Substitutions in a nanobody modelled against a bacterial peroxiredoxin

The target is a peroxiredoxin from a Verrucomicrobiales bacterium, possibly a single domain of it: MAEPEVKNRKPRLLILIDSDPRTSPRPAEALRVAGGIGVWEQVQVSVVLRHAASWAYSANAEGLKGGRMFRQFIGMVRESGGEVYVQASEETMQVIDAETLMQRNLKDSRLAELAAGADYLMRF

The starting nanobody, with residues numbered sequentially along the chain: QVQLVESGGGLVQAEGSLRLSCLVSGDSFDYAVLGWYRQAPGKQREFVARILGDGSTKYADSVRGRFTISKDNSKKTLYLQMGSLQPEDTAVYYCRLVNYDDYWGQGTQVTVSS

Co-folded model of the target and the binder:
Amino acid sequence: MAEPEVKNRKPRLLILIDSDPRTSPRPAEALRVAGGIGVWEQVQVSVVLRHAASWAYSANAEGLKGGRMFRQFIGMVRESGGEVYVQASEETMQVIDAETLMQRNLKDSRLAELAAGADYLMRF
Amino acid sequence: QVQLVESGGGLVQAEGSLRLSCLVSGDSFDYAVLGWYRQAPGKQREFVARILGDGSTKYADSVRGRFTISKDNSKKTLYLQMGSLQPEDTAVYYCRLVNYDDYWGQGTQVTVSS
Repeated sequence: MAEPEVKNRKPRLLILIDSDPRTSPRPAEALRVAGGIGVWEQVQVSVVLRHAASWAYSANAEGLKGGRMFRQFIGMVRESGGEVYVQASEETMQVIDAETLMQRNLKDSRLAELAAGADYLMRF
Repeated sequence: QVQLVESGGGLVQAEGSLRLSCLVSGDSFDYAVLGWYRQAPGKQREFVARILGDGSTKYADSVRGRFTISKDNSKKTLYLQMGSLQPEDTAVYYCRLVNYDDYWGQGTQVTVSS
């Protein structure tokens, strides 16, 4: 049981993004929300771009719906101490930079650990 | 590739002013989070100020009211106007660009004498 004083740490928010930025504006909307919450600095934000959503990290992401802002929103999360992970699909592994995959591509077990440690969860 | 080059550091008397510049090469400037950090000898690097693409800013409490961050998108240059400088502002100042990746300049020395 957590004691009241343990709540002095920042709440942890996990944002899962499943929507496809090639056809939907929702990934950009979700990243905007994540960045805005992150710069508030009252909540530790982790984002996971799952499967089709991981197109947001592709080399040509600026051409996607809302893609001109992906860099800024991701930067806002990361500058605030959070992180933006991916769960790449077979397709997106071909278009995401190898270093990003090495550092930020999560297996299901690692995602389960993030979810277990999160105080709040949002899905987009 | 993104490269950041700071300039404008130097020696200045207390209560003096300096303006730092950070020239960003590459095509990431307009939509990045841009900021200034500093590190005094033997201390951890600390946040000074940042500016978002929409122009909104944030400052460390220790510099609020004395320092102003700004940018010029046409020149791809980030600025830090430092006023009312004190000896405790002595540090190496680094510019930072954050987007998908995290980029740092080499730093520029600012020394404030009493």

All structures here are computer models, and their effects on binding are predicted rather than measured.

In the Lys58Gln variant, recognition of the target is predicted to be far poorer than in the starting design. Lys58, in the binder's CDR2 region, forms a salt bridge with Glu41 in a target loop. Glutamine is polar but uncharged, and the variant has no reliable docking position. Loss of the charge pair is a plausible cause, and the starting design remains the current lead.

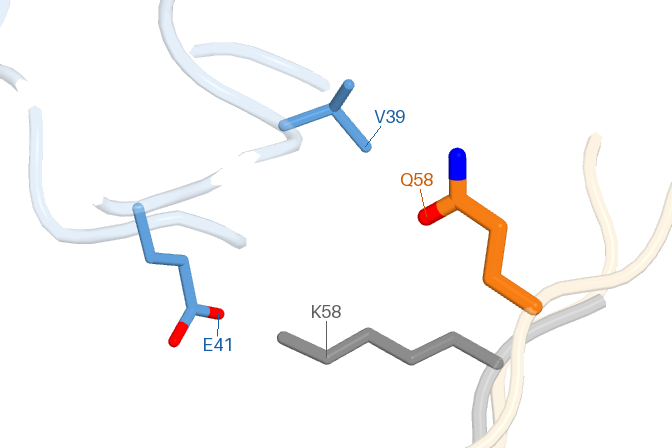
Lys58Gln near target Val39 and Glu41, with the old side chain gray, the new one orange and target residues blue. Here and below, any dashes link polar atoms that lie close in one sampled model; the text follows the consensus of the predictions, so the two can differ.

Adding Arg50Lys to the binder is expected to make binding much weaker. Arg50, also in CDR2, only grazes target Val39 and Glu79, yet the lysine variant cannot be placed with confidence. The charge is conserved, and such slight contacts do not explain the size of the loss.

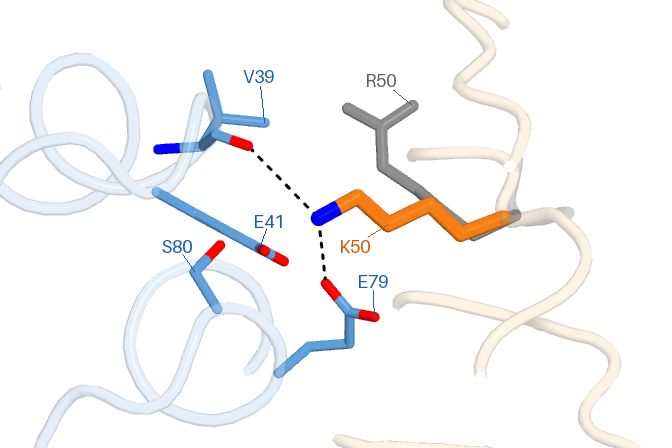
Arg50Lys with target Val39, Glu41, Glu79 and Ser80.

Predicted binding after Arg96Tyr and Tyr100Lys, both in CDR3, is far worse than that of the current lead. Arg96 lightly touches target Glu79, while Tyr100 packs against target Tyr57, Arg71 and Ile74 and hydrogen-bonds to the backbone of Ala56. No dependable complex emerges for the variant. Lysine seems ill suited to a largely nonpolar site beside an arginine, but either substitution could be responsible.

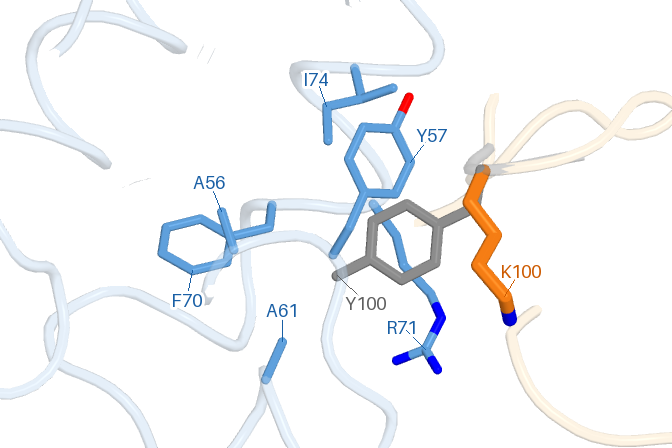
Tyr100Lys, laid onto the earlier design's pose, near target Ala56, Tyr57, Arg71 and Ile74.

In the Tyr100Phe variant, predicted recognition improves over the current lead. Removing the hydroxyl gives up the hydrogen bond to target Ala56, but the ring keeps its packing partners and adds Phe70, and a backbone hydrogen bond forms with target Arg104. Elsewhere, binder Asp27 gains a backbone hydrogen bond to target Arg68, and binder Asn99 loses one to Arg78. The site appears to prefer a wholly nonpolar ring. This variant becomes the current lead.

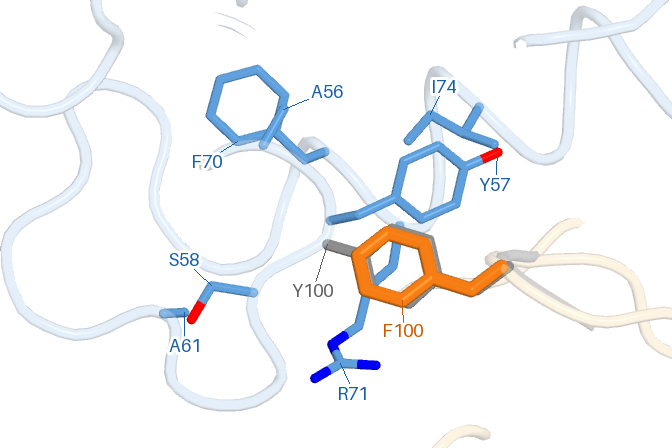
Tyr100Phe among target Ala56, Tyr57, Phe70, Arg71 and Ile74.

Introducing Tyr31Glu in CDR1 is expected to weaken binding greatly. Tyr31 lies against target Arg68 and Met69 and shares a backbone hydrogen bond with Gln72. Glutamate retains only Arg68, with which it forms a salt bridge, as binder Asp27 now does too. Binder Phe100 also leaves target Phe70. The new charge pairs apparently cannot replace a broad aromatic surface.

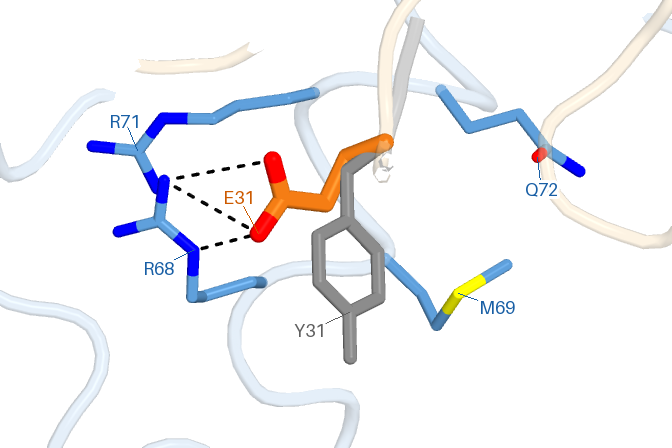
Tyr31Glu beside target Arg68, Met69, Arg71 and Gln72.

Binding after Arg50Tyr and Phe100Trp is computed to be far worse than that of the current lead. In the lead, Arg50 rests on target Glu79 and Phe100 sits among target Tyr57, Phe70, Arg71 and Ile74. The variant has no convincing bound arrangement. Tryptophan may be too large for its site, or the loss of arginine may dominate; this step cannot separate the two.

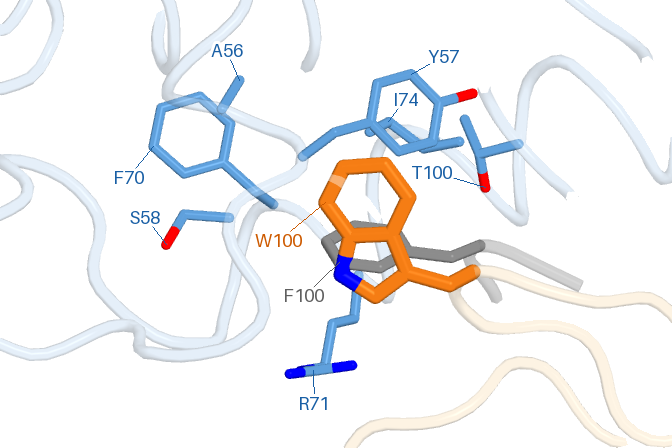
Phe100Trp, laid onto the earlier design's pose, near target Tyr57, Phe70, Arg71 and Ile74.

In the variant carrying Val98Pro and Asn99Val, predicted recognition is much poorer than in the current lead. Within CDR3, Val98 packs against target Gly75 and Glu79, and Asn99 against Arg71. The model finds no reliable placement once both are replaced. Proline and branched valine each restrict the backbone, so together they may distort the loop that presents Phe100.

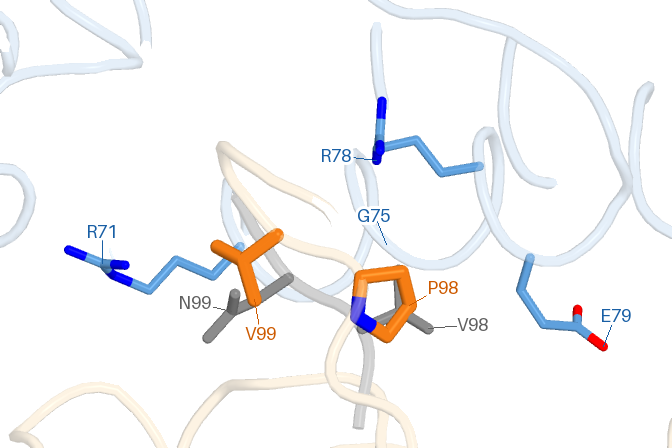
Val98Pro and Asn99Val near target Arg71, Gly75, Arg78 and Glu79.

Adding Tyr31Phe should leave predicted binding about the same. Phenylalanine preserves the packing on target Arg68 and Met69 and the backbone hydrogen bond with Gln72, suggesting that the hydroxyl is dispensable. As with glutamate here, binder Asp27 gains a salt bridge to Arg68 and Phe100 leaves target Phe70, so those shifts are unlikely to explain the glutamate result. The current lead keeps Tyr31.

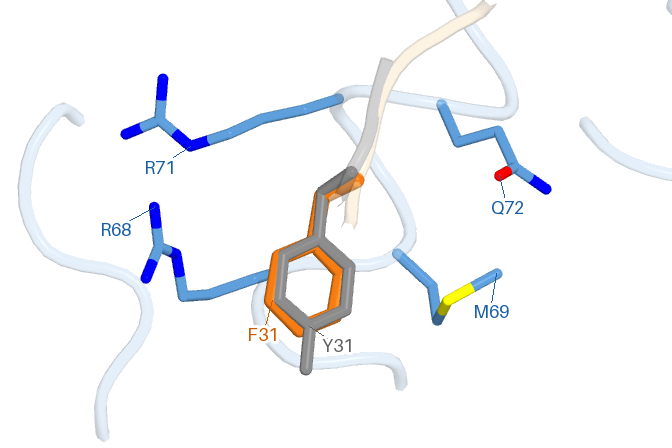
Tyr31Phe beside target Arg68, Met69, Arg71 and Gln72.

Modelled binding after Arg50Ile is far worse than that of the current lead. The binder adopts a different pose, in which isoleucine touches target Ala98 and Met102 in place of the arginine's contact with Glu79. Arginine may help to hold the original orientation in a way that a short nonpolar side chain cannot.

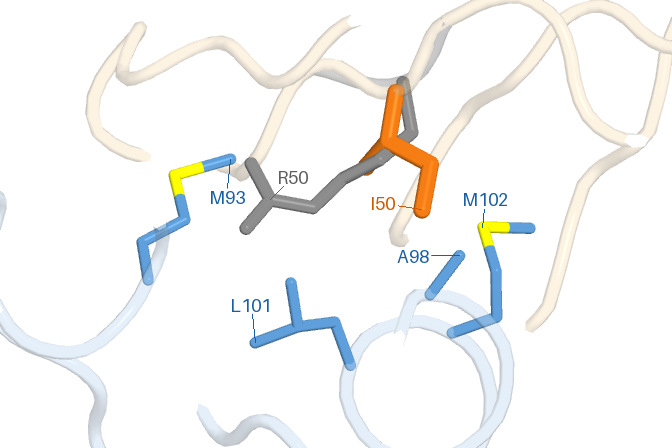
Arg50Ile, with the old binder laid onto the new pose, near target Met93, Ala98, Leu101 and Met102.

In the Asp101Phe variant, recognition is predicted to be better than in the current lead. Asp101, in the binder's CDR3, lies close to target Asp97, bringing two negative charges together. Phenylalanine removes this pairing and packs against target Asp97 and Glu99. Relief of repulsion and added contact probably both contribute, and the substitution is carried forward.

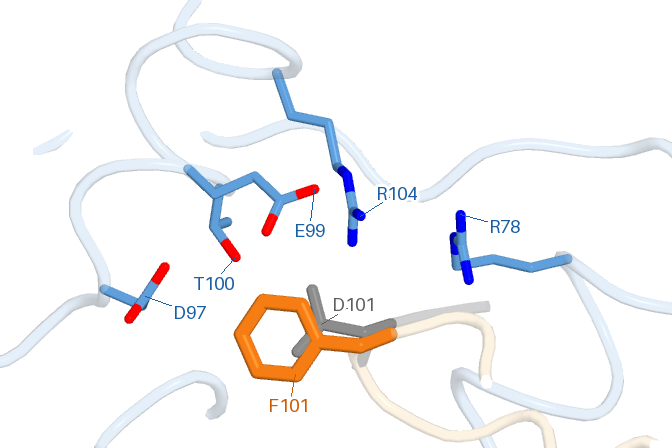
Asp101Phe near target Arg78, Asp97, Glu99 and Arg104.

Adding Ala32Gly in CDR1 and Ser56Asn in CDR2 is expected to tighten binding. Alanine barely reaches target Gln72, glycine only brushes Arg71 and Gln72, and neither residue at binder position 56 makes a steady contact. The gains lie elsewhere: binder Arg50 forms a salt bridge with target Glu79, Leu52 packs on target Val39, and Lys58 on target Glu41. The loops may settle more favorably, though neither substitution can be credited alone. Both enter the current lead.

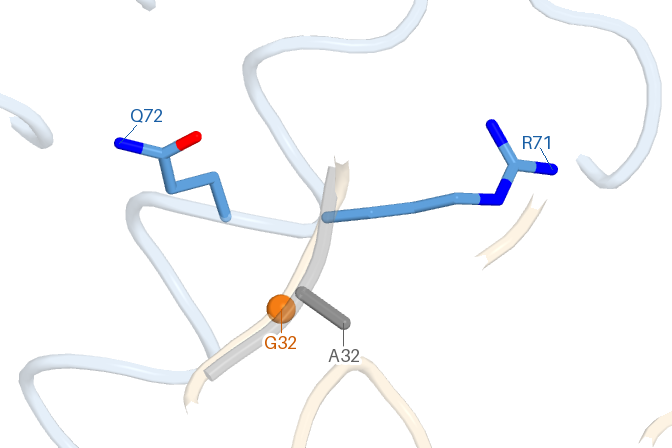
Ala32Gly beside target Arg71 and Gln72.

Predicted binding after Val98Tyr and Asn99Gln is much worse than that of the current lead. Binder Val98 sits against target Gly75 and Glu79, while Asn99 packs on Arg71 and makes a backbone hydrogen bond with Arg78. The variant yields no trustworthy pose. Both replacements are larger and may crowd the target helix, although their separate effects are unknown.

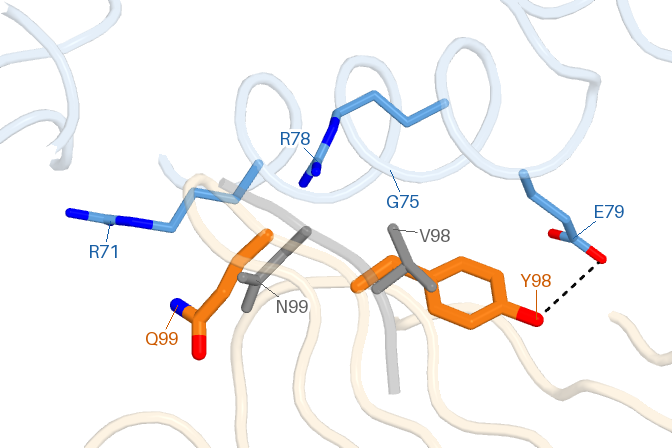
Val98Tyr and Asn99Gln near target Arg71, Gly75, Arg78 and Glu79.

In the variant with Asp27Asn and Tyr31Trp, modelled recognition is far poorer than in the current lead. In the lead, Asp27 of CDR1 holds target Arg68 through a salt bridge and a backbone hydrogen bond; asparagine makes no lasting contact. Tryptophan keeps the tyrosine's packing on target Arg68 and Arg71 but loses Met69, and binder Phe100 loses target Phe70 and Arg104. New bonds from binder Asp30 to Arg68 and Gln72 seem not to compensate. Neither substitution is isolated here.

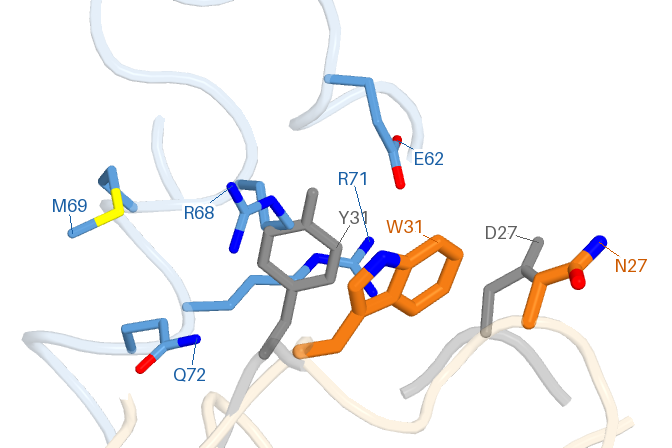
Tyr31Trp and Asp27Asn near target Arg68, Met69, Arg71 and Gln72.

Adding Arg50Lys, this time to the current lead, is expected to weaken binding. Lysine keeps the packing and salt bridge with target Glu79 and also pairs with Glu41. Binder Val98 gains contact with target Arg78, but Val33 loses its packing on target Gly75, and Lys58 its packing on Glu41. Positive charge alone appears insufficient, and arginine's longer reach and flat end group may better support the surrounding fit.

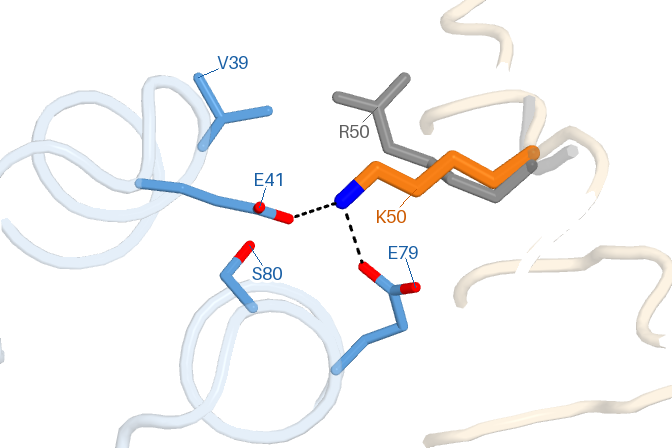
Arg50Lys with target Val39, Glu41, Glu79 and Ser80.

Binding after Tyr31Pro and Lys58Pro is predicted to be far worse than that of the current lead. Pro31 still meets target Arg68 and Arg71 but not Met69. Pro58 gives up the salt bridge to target Glu41 and merely skims Val39. Although binder Arg50 picks up Glu41, binder Asp27, Leu52 and Asp102 each lose a contact. Lost side chains and backbone constraints could contribute at either position.

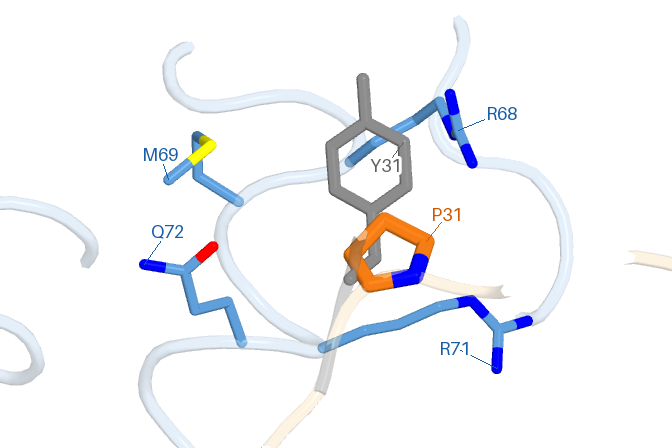
Tyr31Pro beside target Arg68, Met69, Arg71 and Gln72.

In the Phe101Leu variant, predicted recognition is poorer than in the current lead. Leucine packs on target Glu99 and Gln103 instead of Asp97. Despite a couple of gains elsewhere, binder Tyr31 loses target Met69, Leu52 loses Val39, and Asp27 loses its backbone bond to Arg68. Since leucine is also uncharged, the ring seems to offer something beyond relief of repulsion.

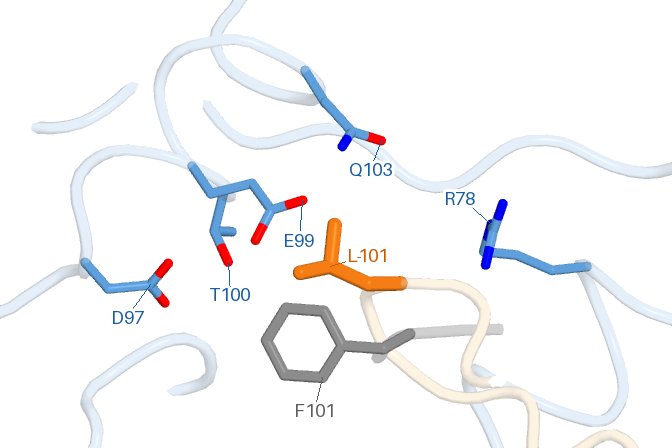
Phe101Leu near target Asp97, Glu99 and Gln103.

Introducing Asp102Ser in CDR3 is expected to make binding much weaker. Asp102 forms a salt bridge with target Arg78, which the short, neutral serine scarcely reaches. Binder Asp27, Leu52 and Phe100 also lose contacts, while Gly32 gains a backbone hydrogen bond to target Gln72. The charge pair probably helps to anchor the wider interface.

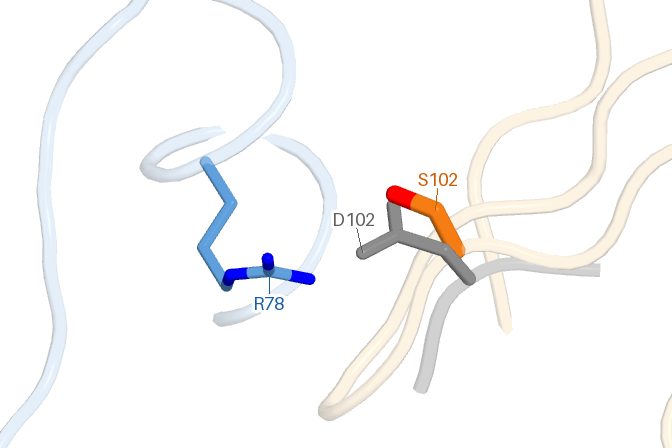
Asp102Ser beside target Arg78.

Computed binding after Gly53Glu in CDR2 is far worse than that of the current lead. Glycine makes only glancing contact with target Gln72, whereas glutamate packs against it. Binder Tyr31 gains a hydrogen bond to target Arg68 but loses Met69, Asp27 loses its backbone bond to Arg68, and Phe100 leaves target Phe70. A side chain here may displace the binder or strain a turn that needs glycine.

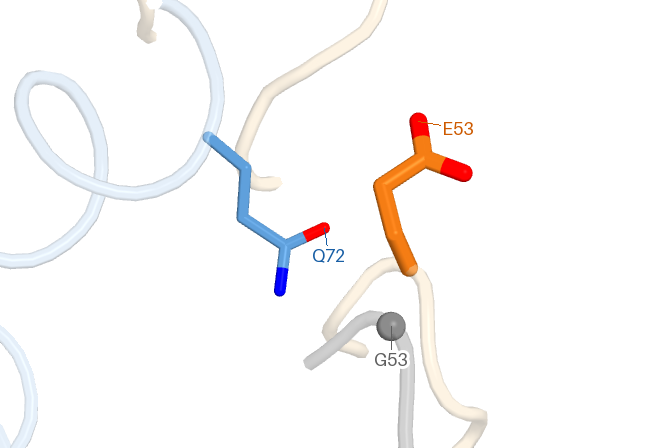
Gly53Glu beside target Gln72.

The best design overall carries Ala32Gly, Ser56Asn, Tyr100Phe and Asp101Phe. It has a confidently modelled interface and is predicted to bind far better than the starting nanobody.

Its sequence is: QVQLVESGGGLVQAEGSLRLSCLVSGDSFDYGVLGWYRQAPGKQREFVARILGDGNTKYADSVRGRFTISKDNSKKTLYLQMGSLQPEDTAVYYCRLVNFFDYWGQGTQVTVSS

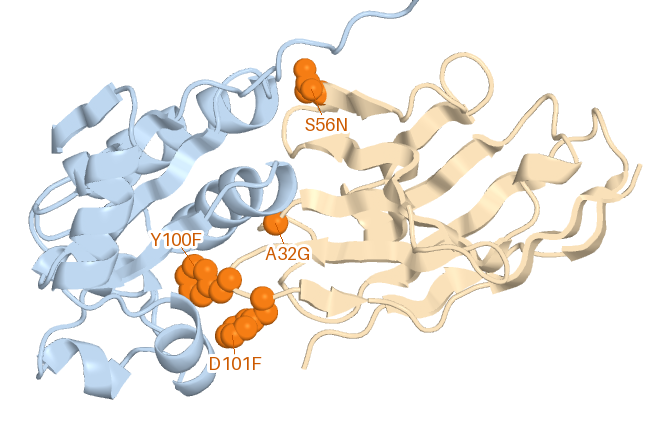
The final complex, with the target pale blue, the binder pale orange and side chains that differ from the start as orange spheres.

For this target, the predictions favor aromatic packing supported by well-placed charges, mostly along the helical stretch from Arg68 to Glu79. Binder position 100 does best with phenylalanine among target Tyr57, Phe70, Arg71 and Ile74. Position 31 accepts tyrosine or phenylalanine over target Arg68 and Met69, and position 101 prefers phenylalanine to leucine or aspartate beside target Asp97. The favored charge pairs join binder Arg50 to target Glu79, Lys58 to Glu41, and Asp102 to Arg78. Binder Asp27 pairs with Arg68, though its importance is not tested alone.

Binder Val33, Leu52, Val98 and Asn99 complete the packing, and the predictions favor leaving them in place, with the caveat that the first two are never varied and the others only together. They also favor Gly32 and Asn56 as a pair, and glycine over glutamate at position 53. They argue against negative charge beside target Asp97, against neutralizing the binder's salt bridges, and against even a conservative replacement of Arg50. An added contact or charge pair is no gain in these models if it disturbs the fit around it.